Interviewer: The target is a DsbA family protein from Staphylococcus: MGSNESNAKVVLYGDLRCPHCKDFHKNTFPRIKKDYIDKGKISFEYRDLGILGFGSFKLGKLSYVIDKHAPNEYWNYIDAALNINANPDKLISDLNVSKNIRDKIKKDYKEKIIMLQKMEYINVVN

The starting nanobody, numbered sequentially along its chain, is: EVQLVESGGGLVQAGGSLRLSCVASGIIVSLSLMAWYRQPPGNERDWVATIMGSRIKYADSVKGRFTVSRDNAKNTLYLQMNSLEPEDTATYYCWDFFREIWGQGTLVTVSS

Folding the sequences together gives this model.
Amino acid sequence: MGSNESNAKVVLYGDLRCPHCKDFHKNTFPRIKKDYIDKGKISFEYRDLGILGFGSFKLGKLSYVIDKHAPNEYWNYIDAALNINANPDKLISDLNVSKNIRDKIKKDYKEKIIMLQKMEYINVVN
Amino acid sequence: EVQLVESGGGLVQAGGSLRLSCVASGIIVSLSLMAWYRQPPGNERDWVATIMGSRIKYADSVKGRFTVSRDNAKNTLYLQMNSLEPEDTATYYCWDFFREIWGQGTLVTVSS
């Protein structure tokens, strides 16, 4: 997000289920966007960590899947996930993408969640 | 850009030890879900271990012999391999779950 010509880059590492990340997005980020990002003073990147449990792993992995297949929807996804406590299936259905791209996202995401379960890292089921 | 670079492979006698390193850039190793995999000659890539935070899981075939650790200051993931067996001969890879990034691999050969 922001100007490619900016010499200053800010990377925020967060978790879409973290209350502090949700609070930052609601109460602090709009001012940073208005005063710095929109004025071309910085570029801004969000990188999800997926560390607060199975729900956060799902949302975090989905952010990277969306960035891969529909990068123009990445920030819409981050905003929705931080403001709406919806599950990944709902968030995928809400993307403004073609059916073909949505199907690619669903398939890629599902394969990666199955891979994670195969590694026995997550013991939580729906 | 994310890059993972493995090193520390080589030839070792059975019963010996090696420590593999995976130096990362573009990610924070201590905050990432990362894994070690290995590919024996002529075979498929097999899962070895996974680390995220303080949670570490090992494949049954390596439990008690292999240990995953990291050095946060060097942004490096390690695989300590003890009591090596000829069956441990493989190219070893580190892997980042979220971005699906593999390193180039480092060859470990265990002679009898």

Designer: All structures and outcomes here are computed predictions, not measurements.

Interviewer: What do the binder edits T50V, G53R and F97D do?

Designer: The variant scores below the starting design, which remains the parent. Binder T50 originally rests on target Y121, G53 has no steady partner, and F97 lies against target K61, K112 and L116. The variant has no reliable pose, so I can't tell which edit is responsible.

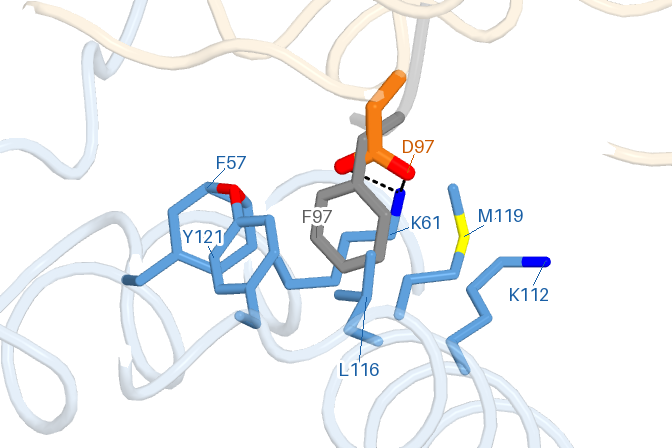
F97D, with the old side chain gray, the new one orange, and target residues including K61, K112 and L116 blue. In every panel, a dashed line is a polar contact in that particular model; the text counts only contacts that most of the models share.

Interviewer: How about L31I, M52F and F97E?

Designer: Together they are expected to hurt. In the parent, L31 touches target L49, while M52 fits against target I51, F57 and Y121. The edits reshape both hydrophobic side chains and put a charge at 97, but where the new residues settle is uncertain.

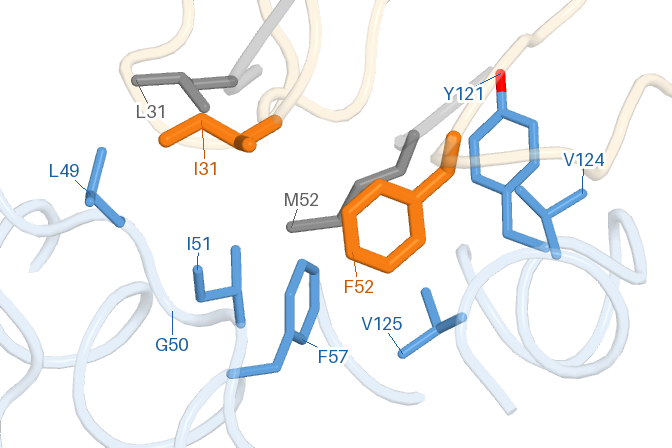
M52F and L31I near target L49, I51, F57 and Y121.

Interviewer: And F97L, F98Y and E100Q, all in CDR3?

Designer: The modelled interface deteriorates. Binder F98 normally nestles among target L49, G50, F57, G60, K61 and Y64, and E100 forms salt bridges with target K61 and K112. Glutamine gives up that charge, and tyrosine's hydroxyl may fit poorly, though both explanations are inferences without a dependable pose.

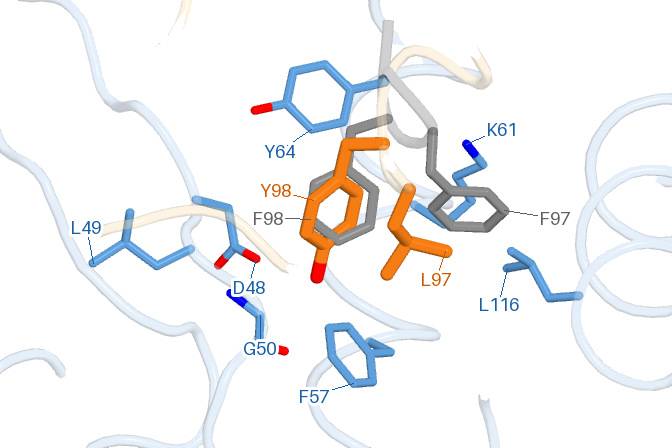
F98Y and F97L near target L49, F57, K61 and Y64.

Interviewer: What if F98Y comes with T50W and F97Q?

Designer: That also underperforms in silico. Tryptophan adds bulk where threonine meets target Y121, and glutamine removes the ring lying on target K61 and L116. No clear pose emerges. F98Y now appears in two losing sets, but never alone.

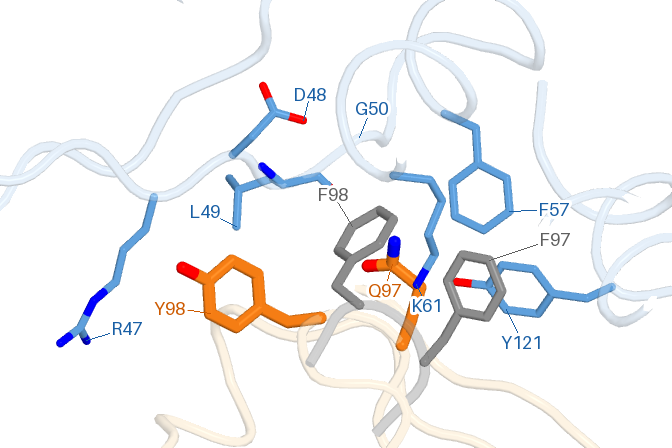
F98Y and F97Q beside target L49, G50, F57 and K61.

Interviewer: What comes of L33R, R55H and K57I?

Designer: They are computed to be unfavorable. The parent's L33, in CDR1, sits against target F57, L116 and Y121, a greasy patch that probably suits arginine poorly. Binder R55 also hydrogen-bonds to the backbone of target Y121, and K57 touches target E120. Their replacements can't be placed reliably.

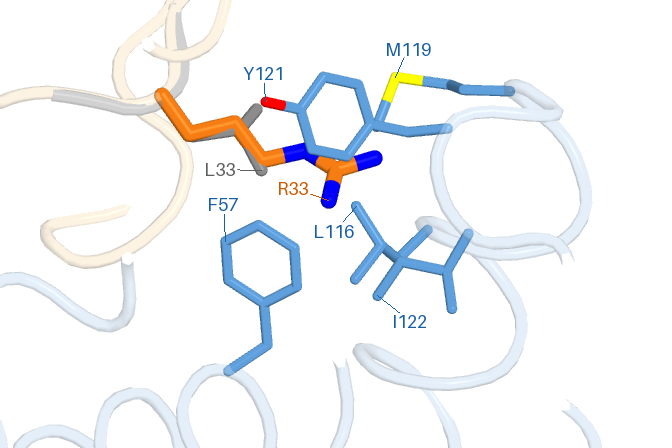
L33R laid onto the parent's pose, near target F57, L116 and Y121.

Interviewer: And L31F, W95Y and F98N?

Designer: This round scores below the parent. Binder W95 leans on target M115 and M119, and tyrosine offers less surface. Asparagine puts a small polar group in place of F98's well-surrounded ring. Lost hydrophobic packing is plausible, although the variant's pose is unresolved.

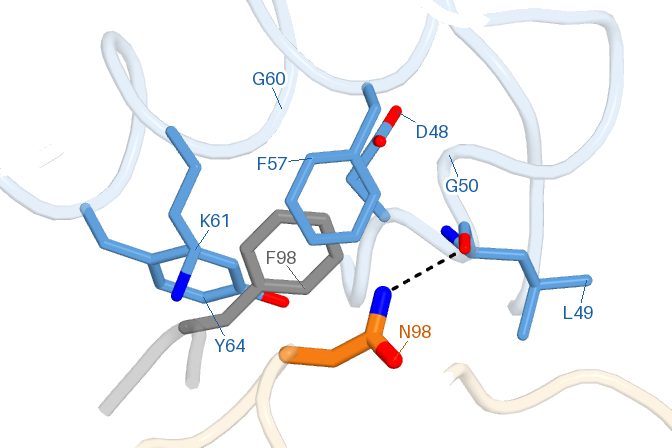
F98N among target L49, F57, G60, K61 and Y64.

Interviewer: What about I28G, L33W, M52S and F98Q?

Designer: The set is expected to hurt. Glycine removes the binder side chain touching target Y13, serine and glutamine make two hydrophobic positions polar, and tryptophan may crowd position 33. The prediction offers no trustworthy arrangement to check this against.

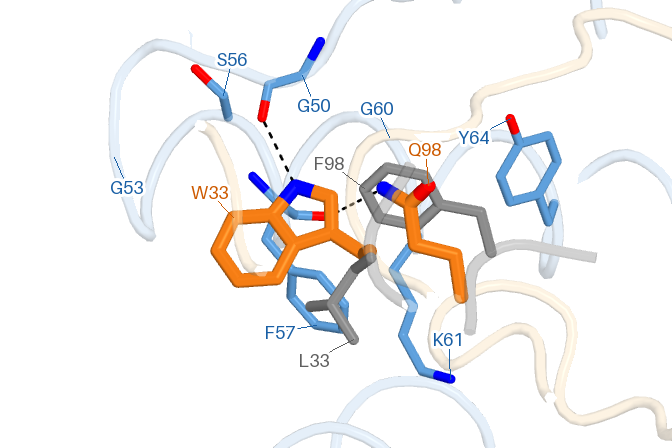
F98Q and L33W near target F57, G60, K61 and Y64.

Interviewer: How do T50V, M52F, G53R and R55V fare in CDR2?

Designer: The modelled interface improves, and all four enter the new parent. V50 keeps the contact with target Y121. F52 still meets target F57, but trades I51 and Y121 for V124 and V125. V55 gives up arginine's hydrogen bond to target Y121 and rests on V124, while R53 gains a hydrogen bond to the backbone of target I51.

Nonpolar packing plus a new polar anchor may explain the gain. Three of these edits appear in earlier losing sets, so a losing set doesn't condemn each member.

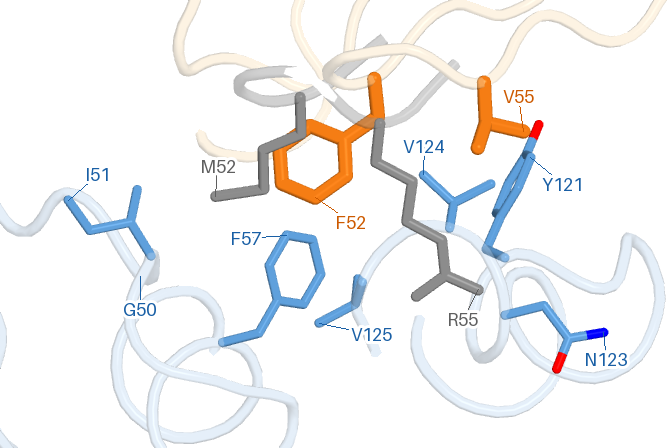
M52F and R55V near target F57, Y121, V124 and V125.

Interviewer: On that parent, what do L31Y, L33T, R53F and F97L do?

Designer: They score far below it. Threonine offers less hydrophobic surface than L33 to target F57 and Y121, and leucine replaces a ring touching target F57, K61 and M115. The arginine bonded to target I51 is also replaced. With no credible pose, the cause stays open.

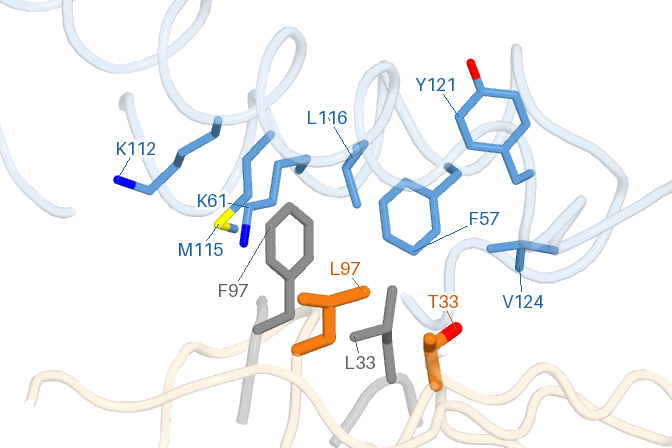
F97L and L33T near target F57, K61, M115 and Y121.

Interviewer: And V50I, F52I and R99Y?

Designer: The modelled interface deteriorates sharply. Binder R99 lies near target R47, so removing its positive charge might ease repulsion, but it also packs against R47 and Y64. Isoleucine may fail to cover target F57, V124 and V125 as F52 does. The variant's placement is too uncertain to say.

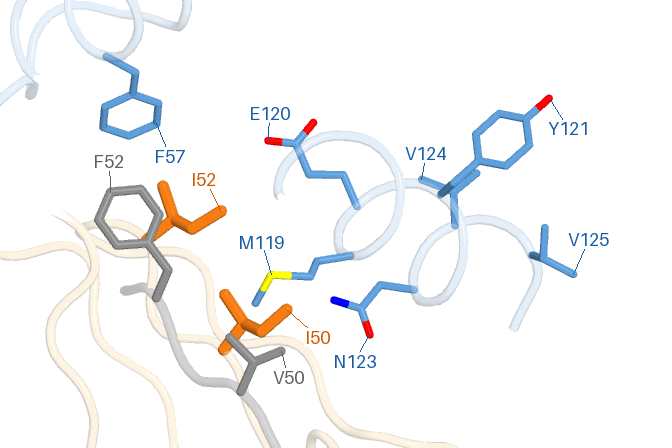
F52I and V50I near target F57, Y121, V124 and V125.

Interviewer: What happens with I56Y, K57L and F97D?

Designer: This variant far outperforms the parent in silico, and all three edits carry forward. Binder K57 only grazes target E120, whereas L57 packs against target K118, M119 and I122, a helical surface whose aliphatic parts plausibly suit leucine. Y56 brushes target M119 and I122, where I56 has no steady contact. D97 loses packing against target K61 and M115, but keeps F57 and the backbone hydrogen bond to K61.

The pose also shifts. Binder L31 gains target I51, binder L33 gains M115 and L116, and binder F52 moves from F57, V124 and V125 to target G53, F54 and L116. The benefit may lie in this rearrangement, and no single edit can claim it.

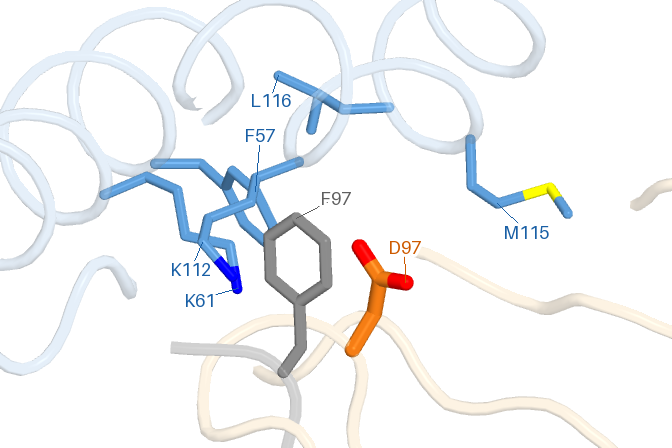
F97D near target F57, K61, K112 and M115.

Interviewer: How about F52R, V55L and D97L?

Designer: They are computed to be strongly unfavorable. Arginine brings charge to a position touching target F54 and L116, and leucine enlarges the valine fitted against target M119, I122 and N123. Either could disturb the fit, but no convincing pose shows how.

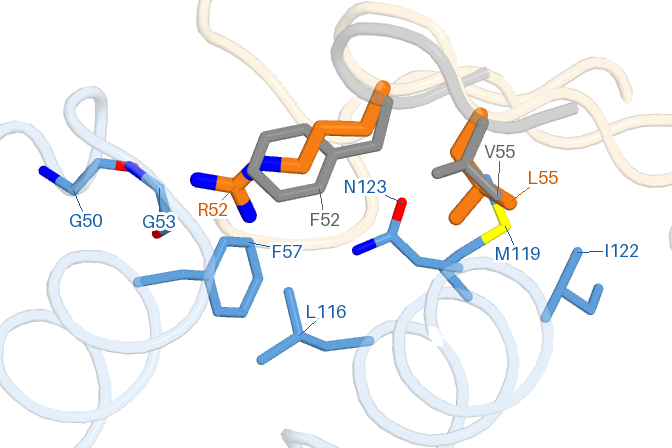
F52R and V55L laid onto the parent's pose, near target G53, L116, M119 and I122.

Interviewer: And L31I, L33F, R53Y and Y56F?

Designer: The result scores below the parent. I31 still touches target I51, Y53 keeps the hydrogen bond to that residue's backbone, and F56 stays peripheral. Binder F33 and F52 both gain target M119, while binder L57 loses it. That exchange may be costly, but the contacts don't clearly explain the decline.

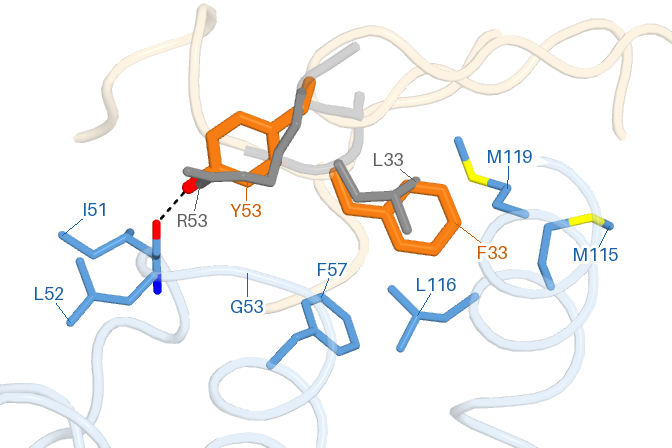
L33F and R53Y near target I51, F57, M115 and M119.

Interviewer: What do L33V, V55I and F98L give?

Designer: A large deterioration in the modelled interface. The shorter V33 keeps target F57 but no longer reaches M115 or L116. L98 loses target D48 and G50, along with the backbone hydrogen bond to K61. I55 swaps target I122 for F54. Underfilling at 33 and 98 is a likely contributor.

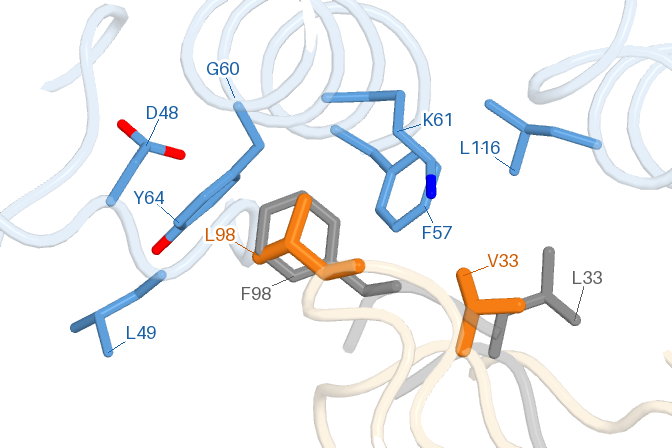
F98L and L33V near target D48, F57, K61 and L116.

Interviewer: What about L31G, V50G and F52Y?

Designer: That combination underperforms in silico. Y52 keeps phenylalanine's partners and adds target M119 and a hydrogen bond to the backbone of target G53. However, binder G31 hardly reaches target I51, and binder G50 loses target M115 and only skims M119. The missing side chains, and perhaps added flexibility, seem to outweigh any gain.

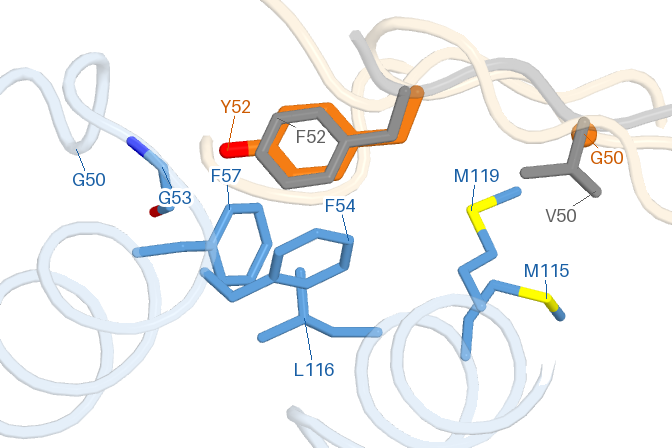
F52Y and V50G near target G53, F54, M115 and M119.

Interviewer: And L31V, L57V and F98M?

Designer: These are expected to hurt, so the parent stays. V31 retains target I51, but V57 loses target K118 and I122, keeping only M119. M98 preserves the backbone hydrogen bond to target K61 yet loses D48 and G50. Leucine's reach and phenylalanine's flat ring appear to fit better.

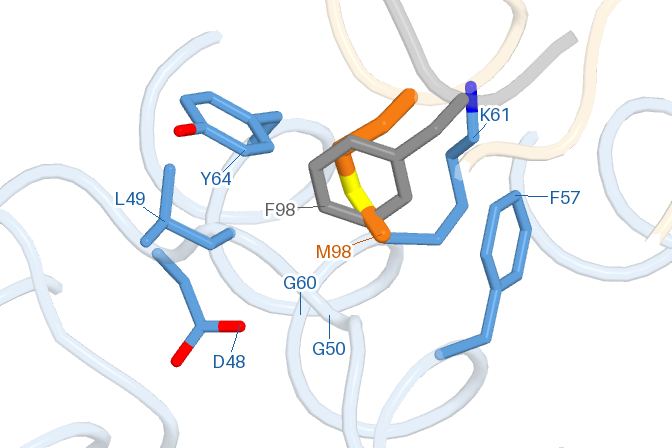
F98M among target D48, G50, F57, K61 and Y64.

Interviewer: Which design comes out best overall?

Designer: The one carrying T50V, M52F, G53R, R55V, I56Y, K57L and F97D. It scores far above the start, with moderate confidence in its predicted interface: EVQLVESGGGLVQAGGSLRLSCVASGIIVSLSLMAWYRQPPGNERDWVAVIFRSVYLYADSVKGRFTVSRDNAKNTLYLQMNSLEPEDTATYYCWDDFREIWGQGTLVTVSS

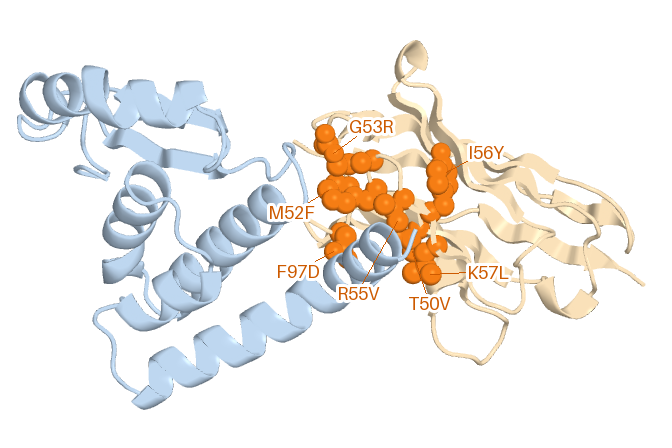
The final complex, with the target pale blue, the binder pale orange and side chains that differ from the start as orange spheres.

Interviewer: What does this target want from a binder?

Designer: The predictions favor well-sized hydrophobic side chains against its helices. In the binder, that means phenylalanine at 98, reaching from target D48 to F57, K61 and Y64, and leucine at 33 against target F57, M115 and L116. In CDR2, they favor F52 beside target F54 and L116, with V50, V55 and L57 around target M119. Binder L31 covers target I51, and framework W47 meets target M115.

Polar contacts complete the model: binder R53 bonds to the backbone of target I51, D97 and F98 make backbone hydrogen bonds to target K61, and E100 pairs with target K61 and K112. Position 97 needs no ring in this pose.

Because the edits come in groups, each preference is an inference. Still, the predictions argue against replacing F98, resizing L33, shortening L57, putting arginine at 33 or 52, or stripping 31 and 50 down to glycine.